# Side-chain changes in a nanobody designed against SKA complex subunit 1

The starting design is a 116-residue nanobody set against a strand and a neighbouring helix of SKA complex subunit 1 from Glires. Nothing here has been tested in an assay: all structures and effects on binding are computed.

Target: MKSRLTYCQINDIIKEINKAVVSKYKIMHQPKASMSSVKRNLYQRFINEETKDTKGHHFIVEADIKEFTALKVDKRFYVIMHILRHCHRLSEVRGGGLTRYVIT

Starting nanobody: QVQLQESGGGLVQAGGSLRLSCAASGNTESILFMGWYRQAPGKEREFVAGIVDDDIFYADSVKGRFTISRDNAKNTVYLQMNSLKPEDTAVYYCAALLENDTDYYWGQGTQVTVSS

Numbering runs sequentially along each chain, not by an antibody scheme. Residues belong to the nanobody unless labelled as the target's.

CDR2 pairs with the target strand, making backbone hydrogen bonds to target Thr6 and Cys8. Phe33, Phe47 and Phe57 cover a hydrophobic surface that includes target Ile10, Val79, Ile80 and Ile83. In CDR3, Leu97 and Tyr104 rest against target His82, while Asp55 and Glu99 form salt bridges with target Arg76 and Lys75, respectively.

## D54L

With D54L, predicted binding stays about level with the starting design. Asp54 in CDR2 makes a backbone hydrogen bond to target Thr6, whereas leucine only grazes target Leu5 and Thr6. That bond appears dispensable, but the change is not kept.

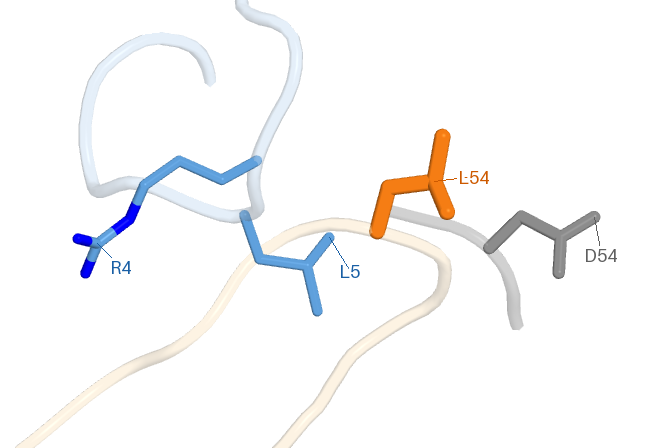
D54L near target Arg4 and Leu5, with the old side chain gray, the new one orange and target residues blue. In every panel, a dashed line is a polar contact in that particular model; the text goes by what most predictions agree on, which may be fewer bonds.

## F57M and Y104H

Versus the starting design, F57M with Y104H is predicted to bind about equally well. Met57 retains target Ile80 but loses Cys8, and His104 retains target His86 but loses His82. A new hydrogen bond from Asp103 to target His86 may compensate. Neither change is kept.

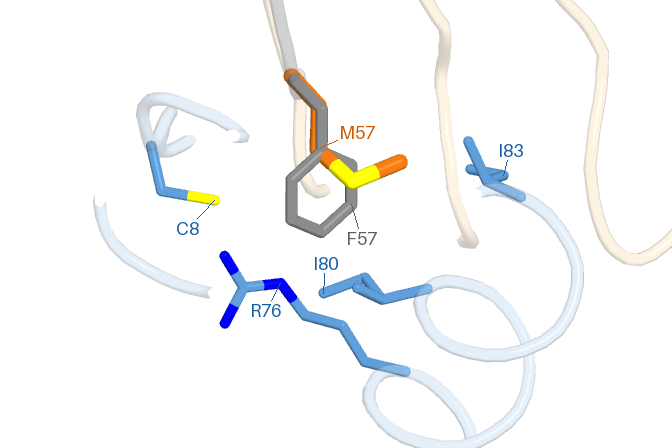
F57M among target Cys8, Arg76, Ile80 and Ile83.

## D55G and F57W

The D55G and F57W mutant is expected to bind less tightly than the starting design, and it has no reliable modelled placement. Glycine cannot supply the salt bridge to target Arg76, and tryptophan may be too bulky against target Cys8 and Ile80. Either could be responsible.

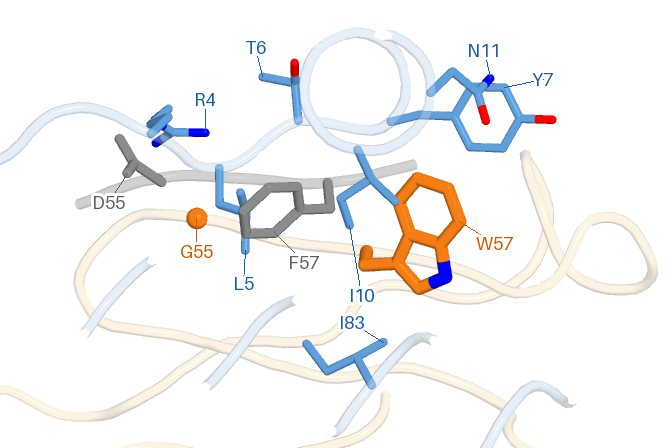
F57W and D55G with target Leu5, Thr6, Tyr7, Ile10 and Ile83.

## V52H and I56L

If V52H and I56L are introduced into CDR2, predicted binding improves. His52 lies against target Arg76 and Val79, as valine does. Leu56 preserves the strand pairing and adds contact with target Tyr7, which its differently branched side chain may reach more easily.

Elsewhere, Glu44 meets target His88, Phe57 reaches target Ile83 and Asp103 bonds to target His86, while Thr102 loses a backbone bond to target His82. The contributions cannot be separated, and the pair becomes the best design so far.

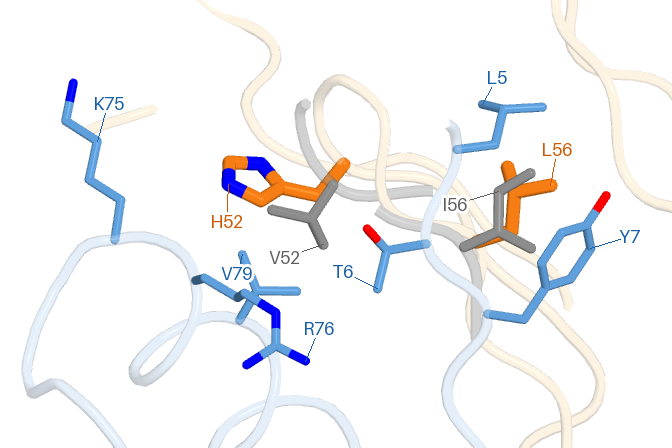
I56L and V52H with target Leu5, Tyr7, Arg76 and Val79.

## D55I and T102D

D55I with T102D weakens predicted binding. Ile55 still touches target Arg76 but gives up the salt bridge and a hydrogen bond to target Thr6. Asp102 keeps threonine's backbone bond to target Arg85, and Phe57 gains target Ile10. The lost charge pair is a plausible cause, though it is not isolated.

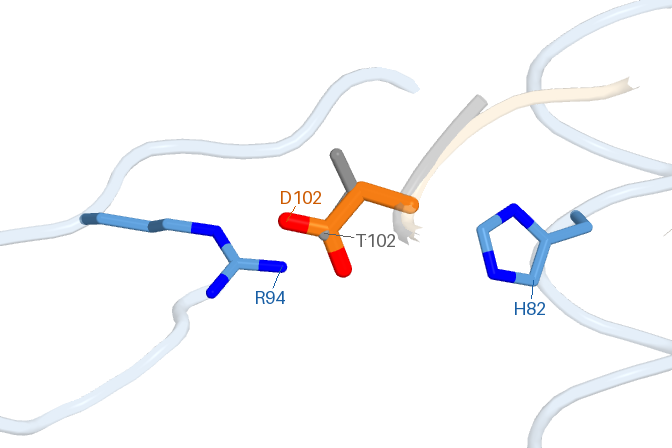
T102D near target His82 and Arg94.

## D55E and E99D

For D55E with E99D, the predicted effect on binding is favorable. Both salt bridges survive, Glu55 to target Arg76 and Asp99 to target Lys75. The longer Glu55 trades a hydrogen bond to target Thr6 for packing against target Thr6, Cys8 and Arg76, which may explain the gain. Both changes are carried forward.

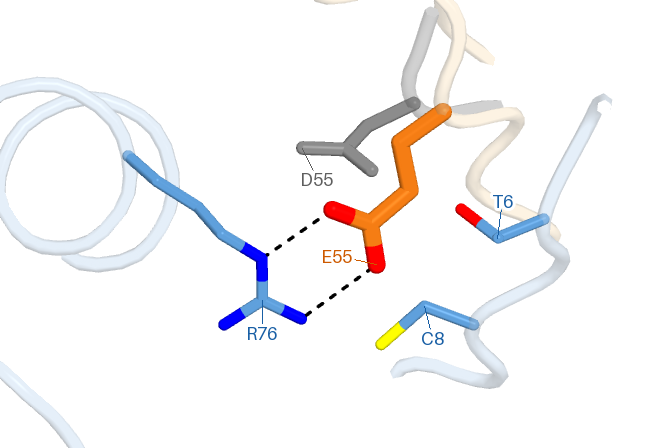
D55E with target Thr6, Cys8 and Arg76.

## L56P and Y58F

With L56P and Y58F, binding is expected to fall far below the best design so far, and no dependable complex emerges. Both original residues touch target Tyr7 and pair with the target backbone. Proline lacks the amide hydrogen used in strand pairing, making it a likelier culprit than the removal of Tyr58's hydroxyl.

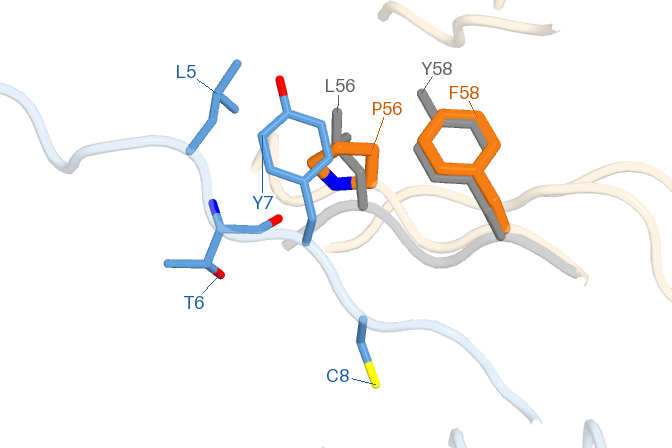
L56P and Y58F overlaid on the earlier design's pose, with target Leu5, Thr6, Tyr7 and Cys8.

## F57M and L97S

Versus the best design so far, F57M with L97S is predicted to bind far worse, with its position on the target uncertain. Phe57 covers target Cys8, Ile10 and Ile80, and Leu97 covers target His82. Since Met57 is tolerated in an earlier combination, suspicion falls on the small, polar serine, although the backgrounds differ.

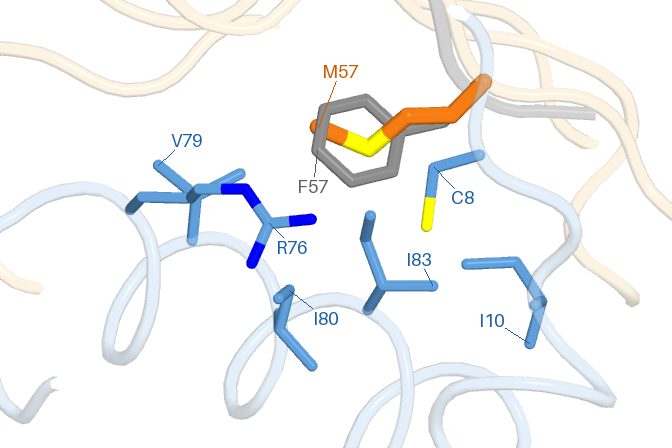
F57M overlaid on the earlier design's pose, with target Cys8, Ile10, Ile80 and Ile83.

## L97Y and T102V

The L97Y and T102V mutant is expected to bind far less tightly, and its arrangement is unresolved. Tyrosine may crowd target His82 where leucine fits. Valine could in principle keep Thr102's backbone bond to target Arg85, so position 97 is the more likely, though unproven, cause.

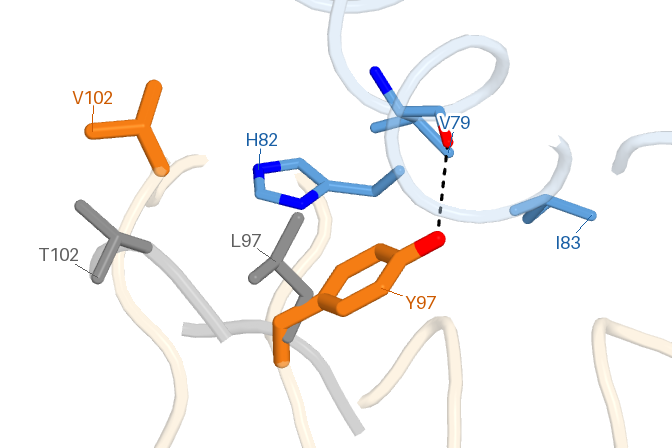
L97Y and T102V with target Val79, His82 and Ile83.

## T102R

If T102R is introduced, binding is predicted to improve. Arg102 keeps the backbone bond to target Arg85, restores one to target His82 and forms a salt bridge with target Glu92. These gains apparently outweigh the nearby like charge of target Arg94.

Framework Tyr37 also gains a hydrogen bond to the backbone of target Ile83 and contact with target Cys87, while Asp103 loses its bond to target His86. This mutant becomes the best design so far.

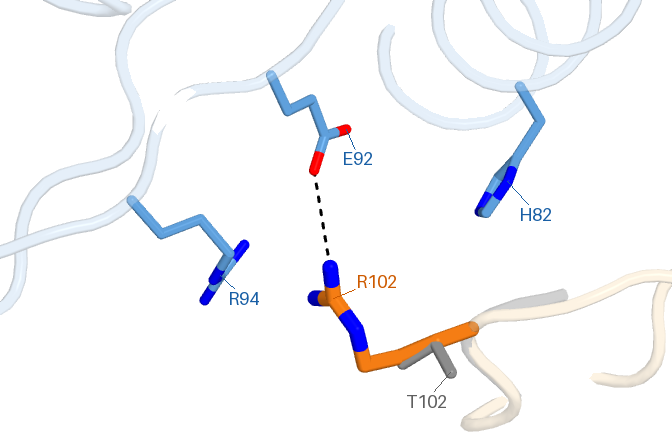
T102R with target His82, Glu92 and Arg94.

## F57Y

F57Y greatly weakens predicted binding. Tyrosine retains target Cys8 and Ile80 but loses Ile83. Both recent Tyr37 contacts disappear, as does Asp54's backbone bond. The added hydroxyl probably fits poorly in this hydrophobic site and shifts the interface.

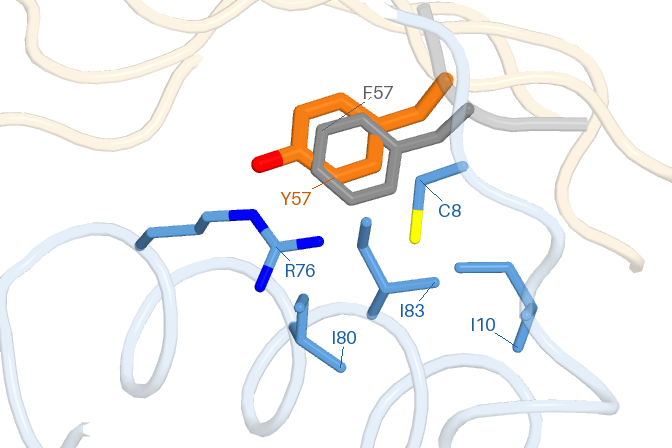
F57Y among target Cys8, Ile10, Ile80 and Ile83.

## F33Y and D54E

For F33Y with D54E, the computed effect on binding is unfavorable. Tyr33 in CDR1 still covers target Val79 and Ile83, and Glu54 keeps the backbone bond to target Thr6. Tyr37, however, loses its bond to target Ile83, suggesting a small displacement along the helix.

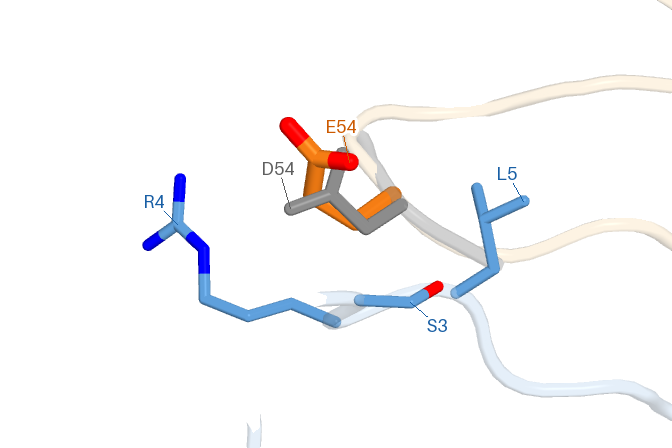
D54E near target Ser3, Arg4 and Leu5.

## L32I and D54E

With L32I and D54E, binding is expected to decrease. Ile32 in CDR1 keeps leucine's contact with target Val79 and, like His52, gains target Lys75. Glu54 loses the backbone bond and only brushes target Arg4, Leu5 and Thr6. Because D54L loses that bond without apparent cost, the contacts do not readily explain the decline.

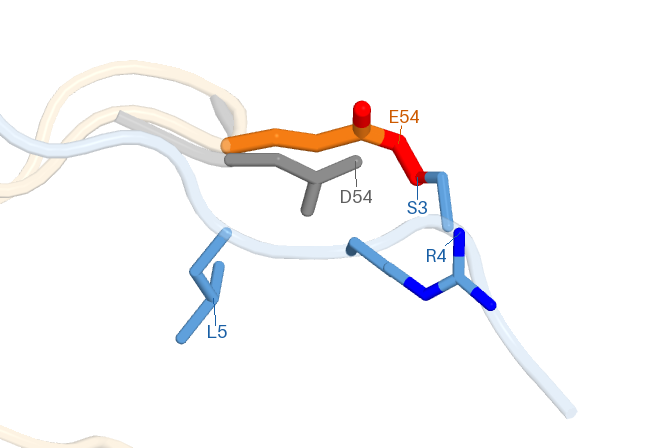
D54E beside target Ser3, Arg4 and Leu5.

## F33Y

Versus the best design so far, F33Y alone is predicted to bind worse. The ring stays on target Val79 and Ile83, but Tyr37 loses its contacts with target Ile83 and Cys87, and Glu55 leaves target Cys8. Here too, a hydroxyl seems to disturb packing on a nonpolar surface.

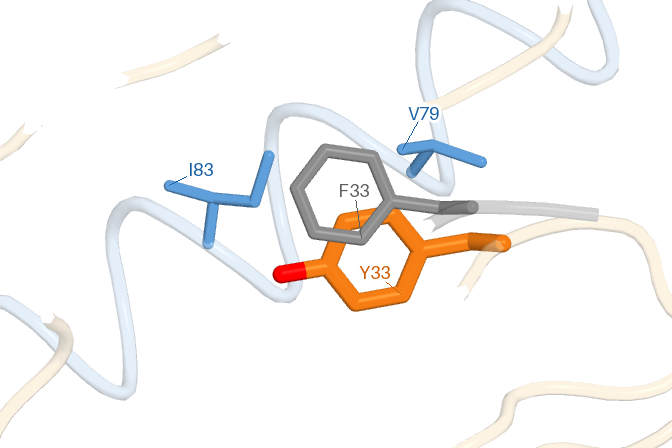
F33Y with target Val79 and Ile83.

## D99W and R102Y

The D99W and R102Y mutant is expected to bind far less tightly, and no trustworthy placement is found. Two bulky, uncharged rings replace the salt-bridge partners of target Lys75 and Glu92. Lost charge pairing, crowding or both could account for the result.

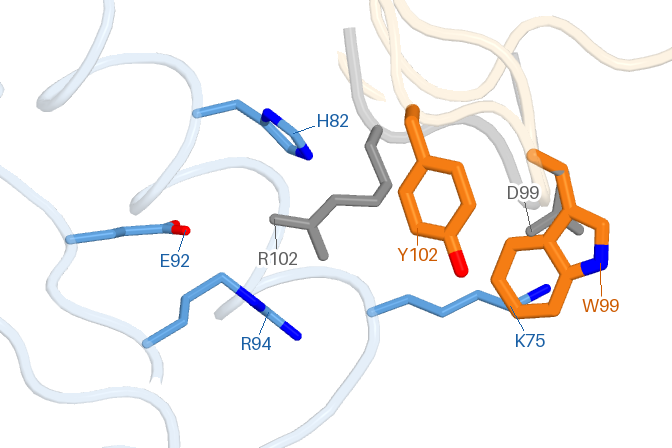
R102Y and D99W overlaid on the earlier design's pose, with target Lys75, His82, Glu92 and Arg94.

## F33L and F57L

If F33L and F57L are introduced, predicted binding weakens greatly. Leu33 still reaches target Val79 and Ile83, but Leu57 holds only target Cys8, losing Ile80 and Ile83. Tyr37's contacts with target Ile83 and Cys87 also go, along with Asp54's backbone bond. Leucine at 57 may be too short to span strand and helix, though Leu33 could contribute.

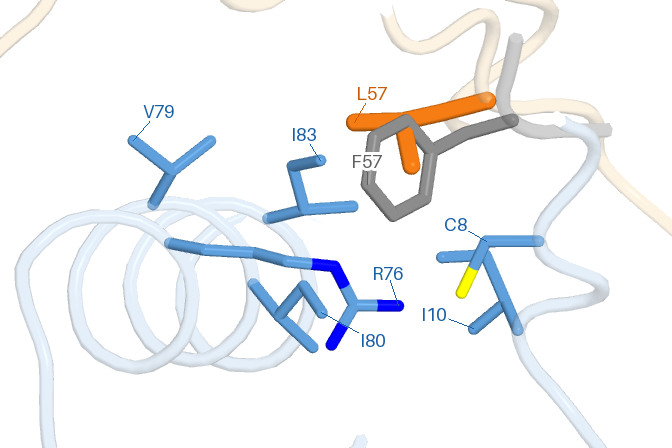
F57L among target Cys8, Ile10, Ile80 and Ile83.

## D54E

D54E alone has essentially no effect on predicted binding and is not kept. The backbone bond to target Thr6 persists with the longer side chain. This points to F33Y, and less directly L32I, as the liabilities in the earlier pairs.

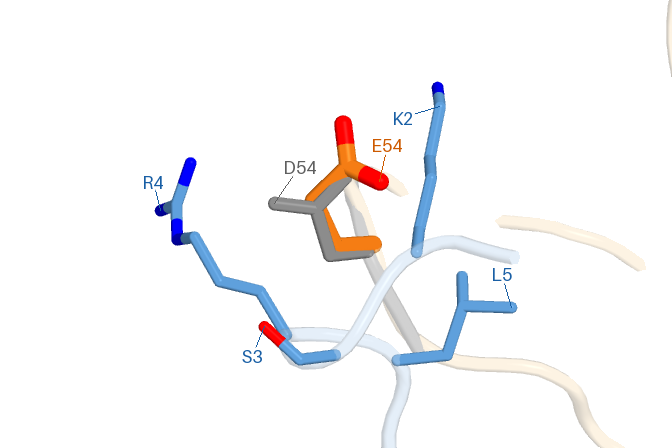
D54E near target Lys2, Ser3, Arg4 and Leu5.

## D54E and Y104A

For D54E with Y104A, the predicted effect on binding is strongly unfavorable. Tyr104 covers target His82 and His86, whereas alanine scarcely reaches target His82, and Glu54 merely skims target Ser3. Tyr37, Glu55 and Leu56 each lose a contact, while Phe33 and Leu97 gain one on the helix. As D54E alone is neutral, the missing ring is the probable cause.

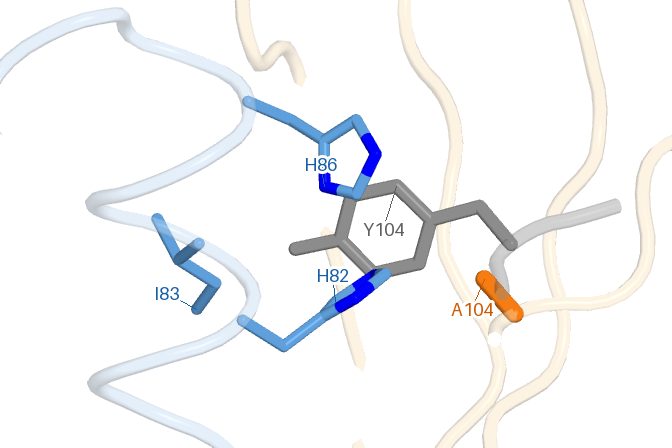
Y104A with target His82, Ile83 and His86.

## The resulting design and what the target favors

The best design overall carries V52H, D55E, I56L, E99D and T102R. It is predicted to bind far better than the start, with moderate confidence in the modelled interface.

Final nanobody: QVQLQESGGGLVQAGGSLRLSCAASGNTESILFMGWYRQAPGKEREFVAGIHDDELFYADSVKGRFTISRDNAKNTVYLQMNSLKPEDTAVYYCAALLDNDRDYYWGQGTQVTVSS

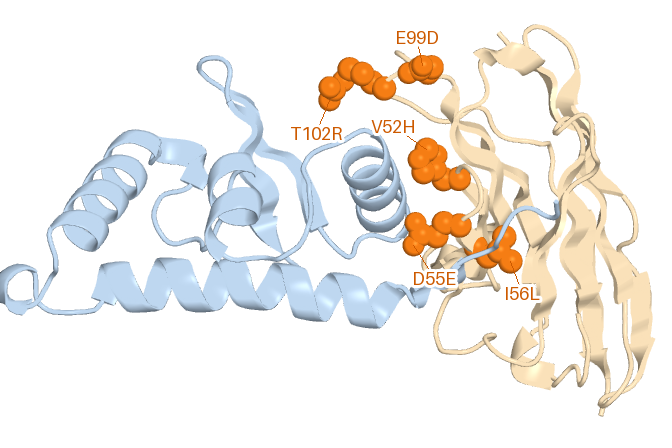
The final complex, with the target pale blue, the nanobody pale orange and side chains that differ from the start as orange spheres.

The predictions favor a CDR2 backbone that pairs with the target strand through positions 56 and 58, with Leu56 against target Tyr7 and His52 against target Arg76 and Val79. They favor phenylalanine at 33 and 57 over the hydrophobic helix face, with leucine at 97 and a ring at 104 beside target His82 and His86. Around this core, they favor complementary charges: Glu55 for target Arg76, Asp99 for target Lys75 and Arg102 for target Glu92. Position 54 is comparatively permissive.

The clearest thing to avoid is an added hydroxyl at 33 or 57. Evidence from paired changes also argues against proline in the pairing strand, leucine at 57, isoleucine at 32, serine or tyrosine at 97, alanine at 104 and removal of the salt bridges.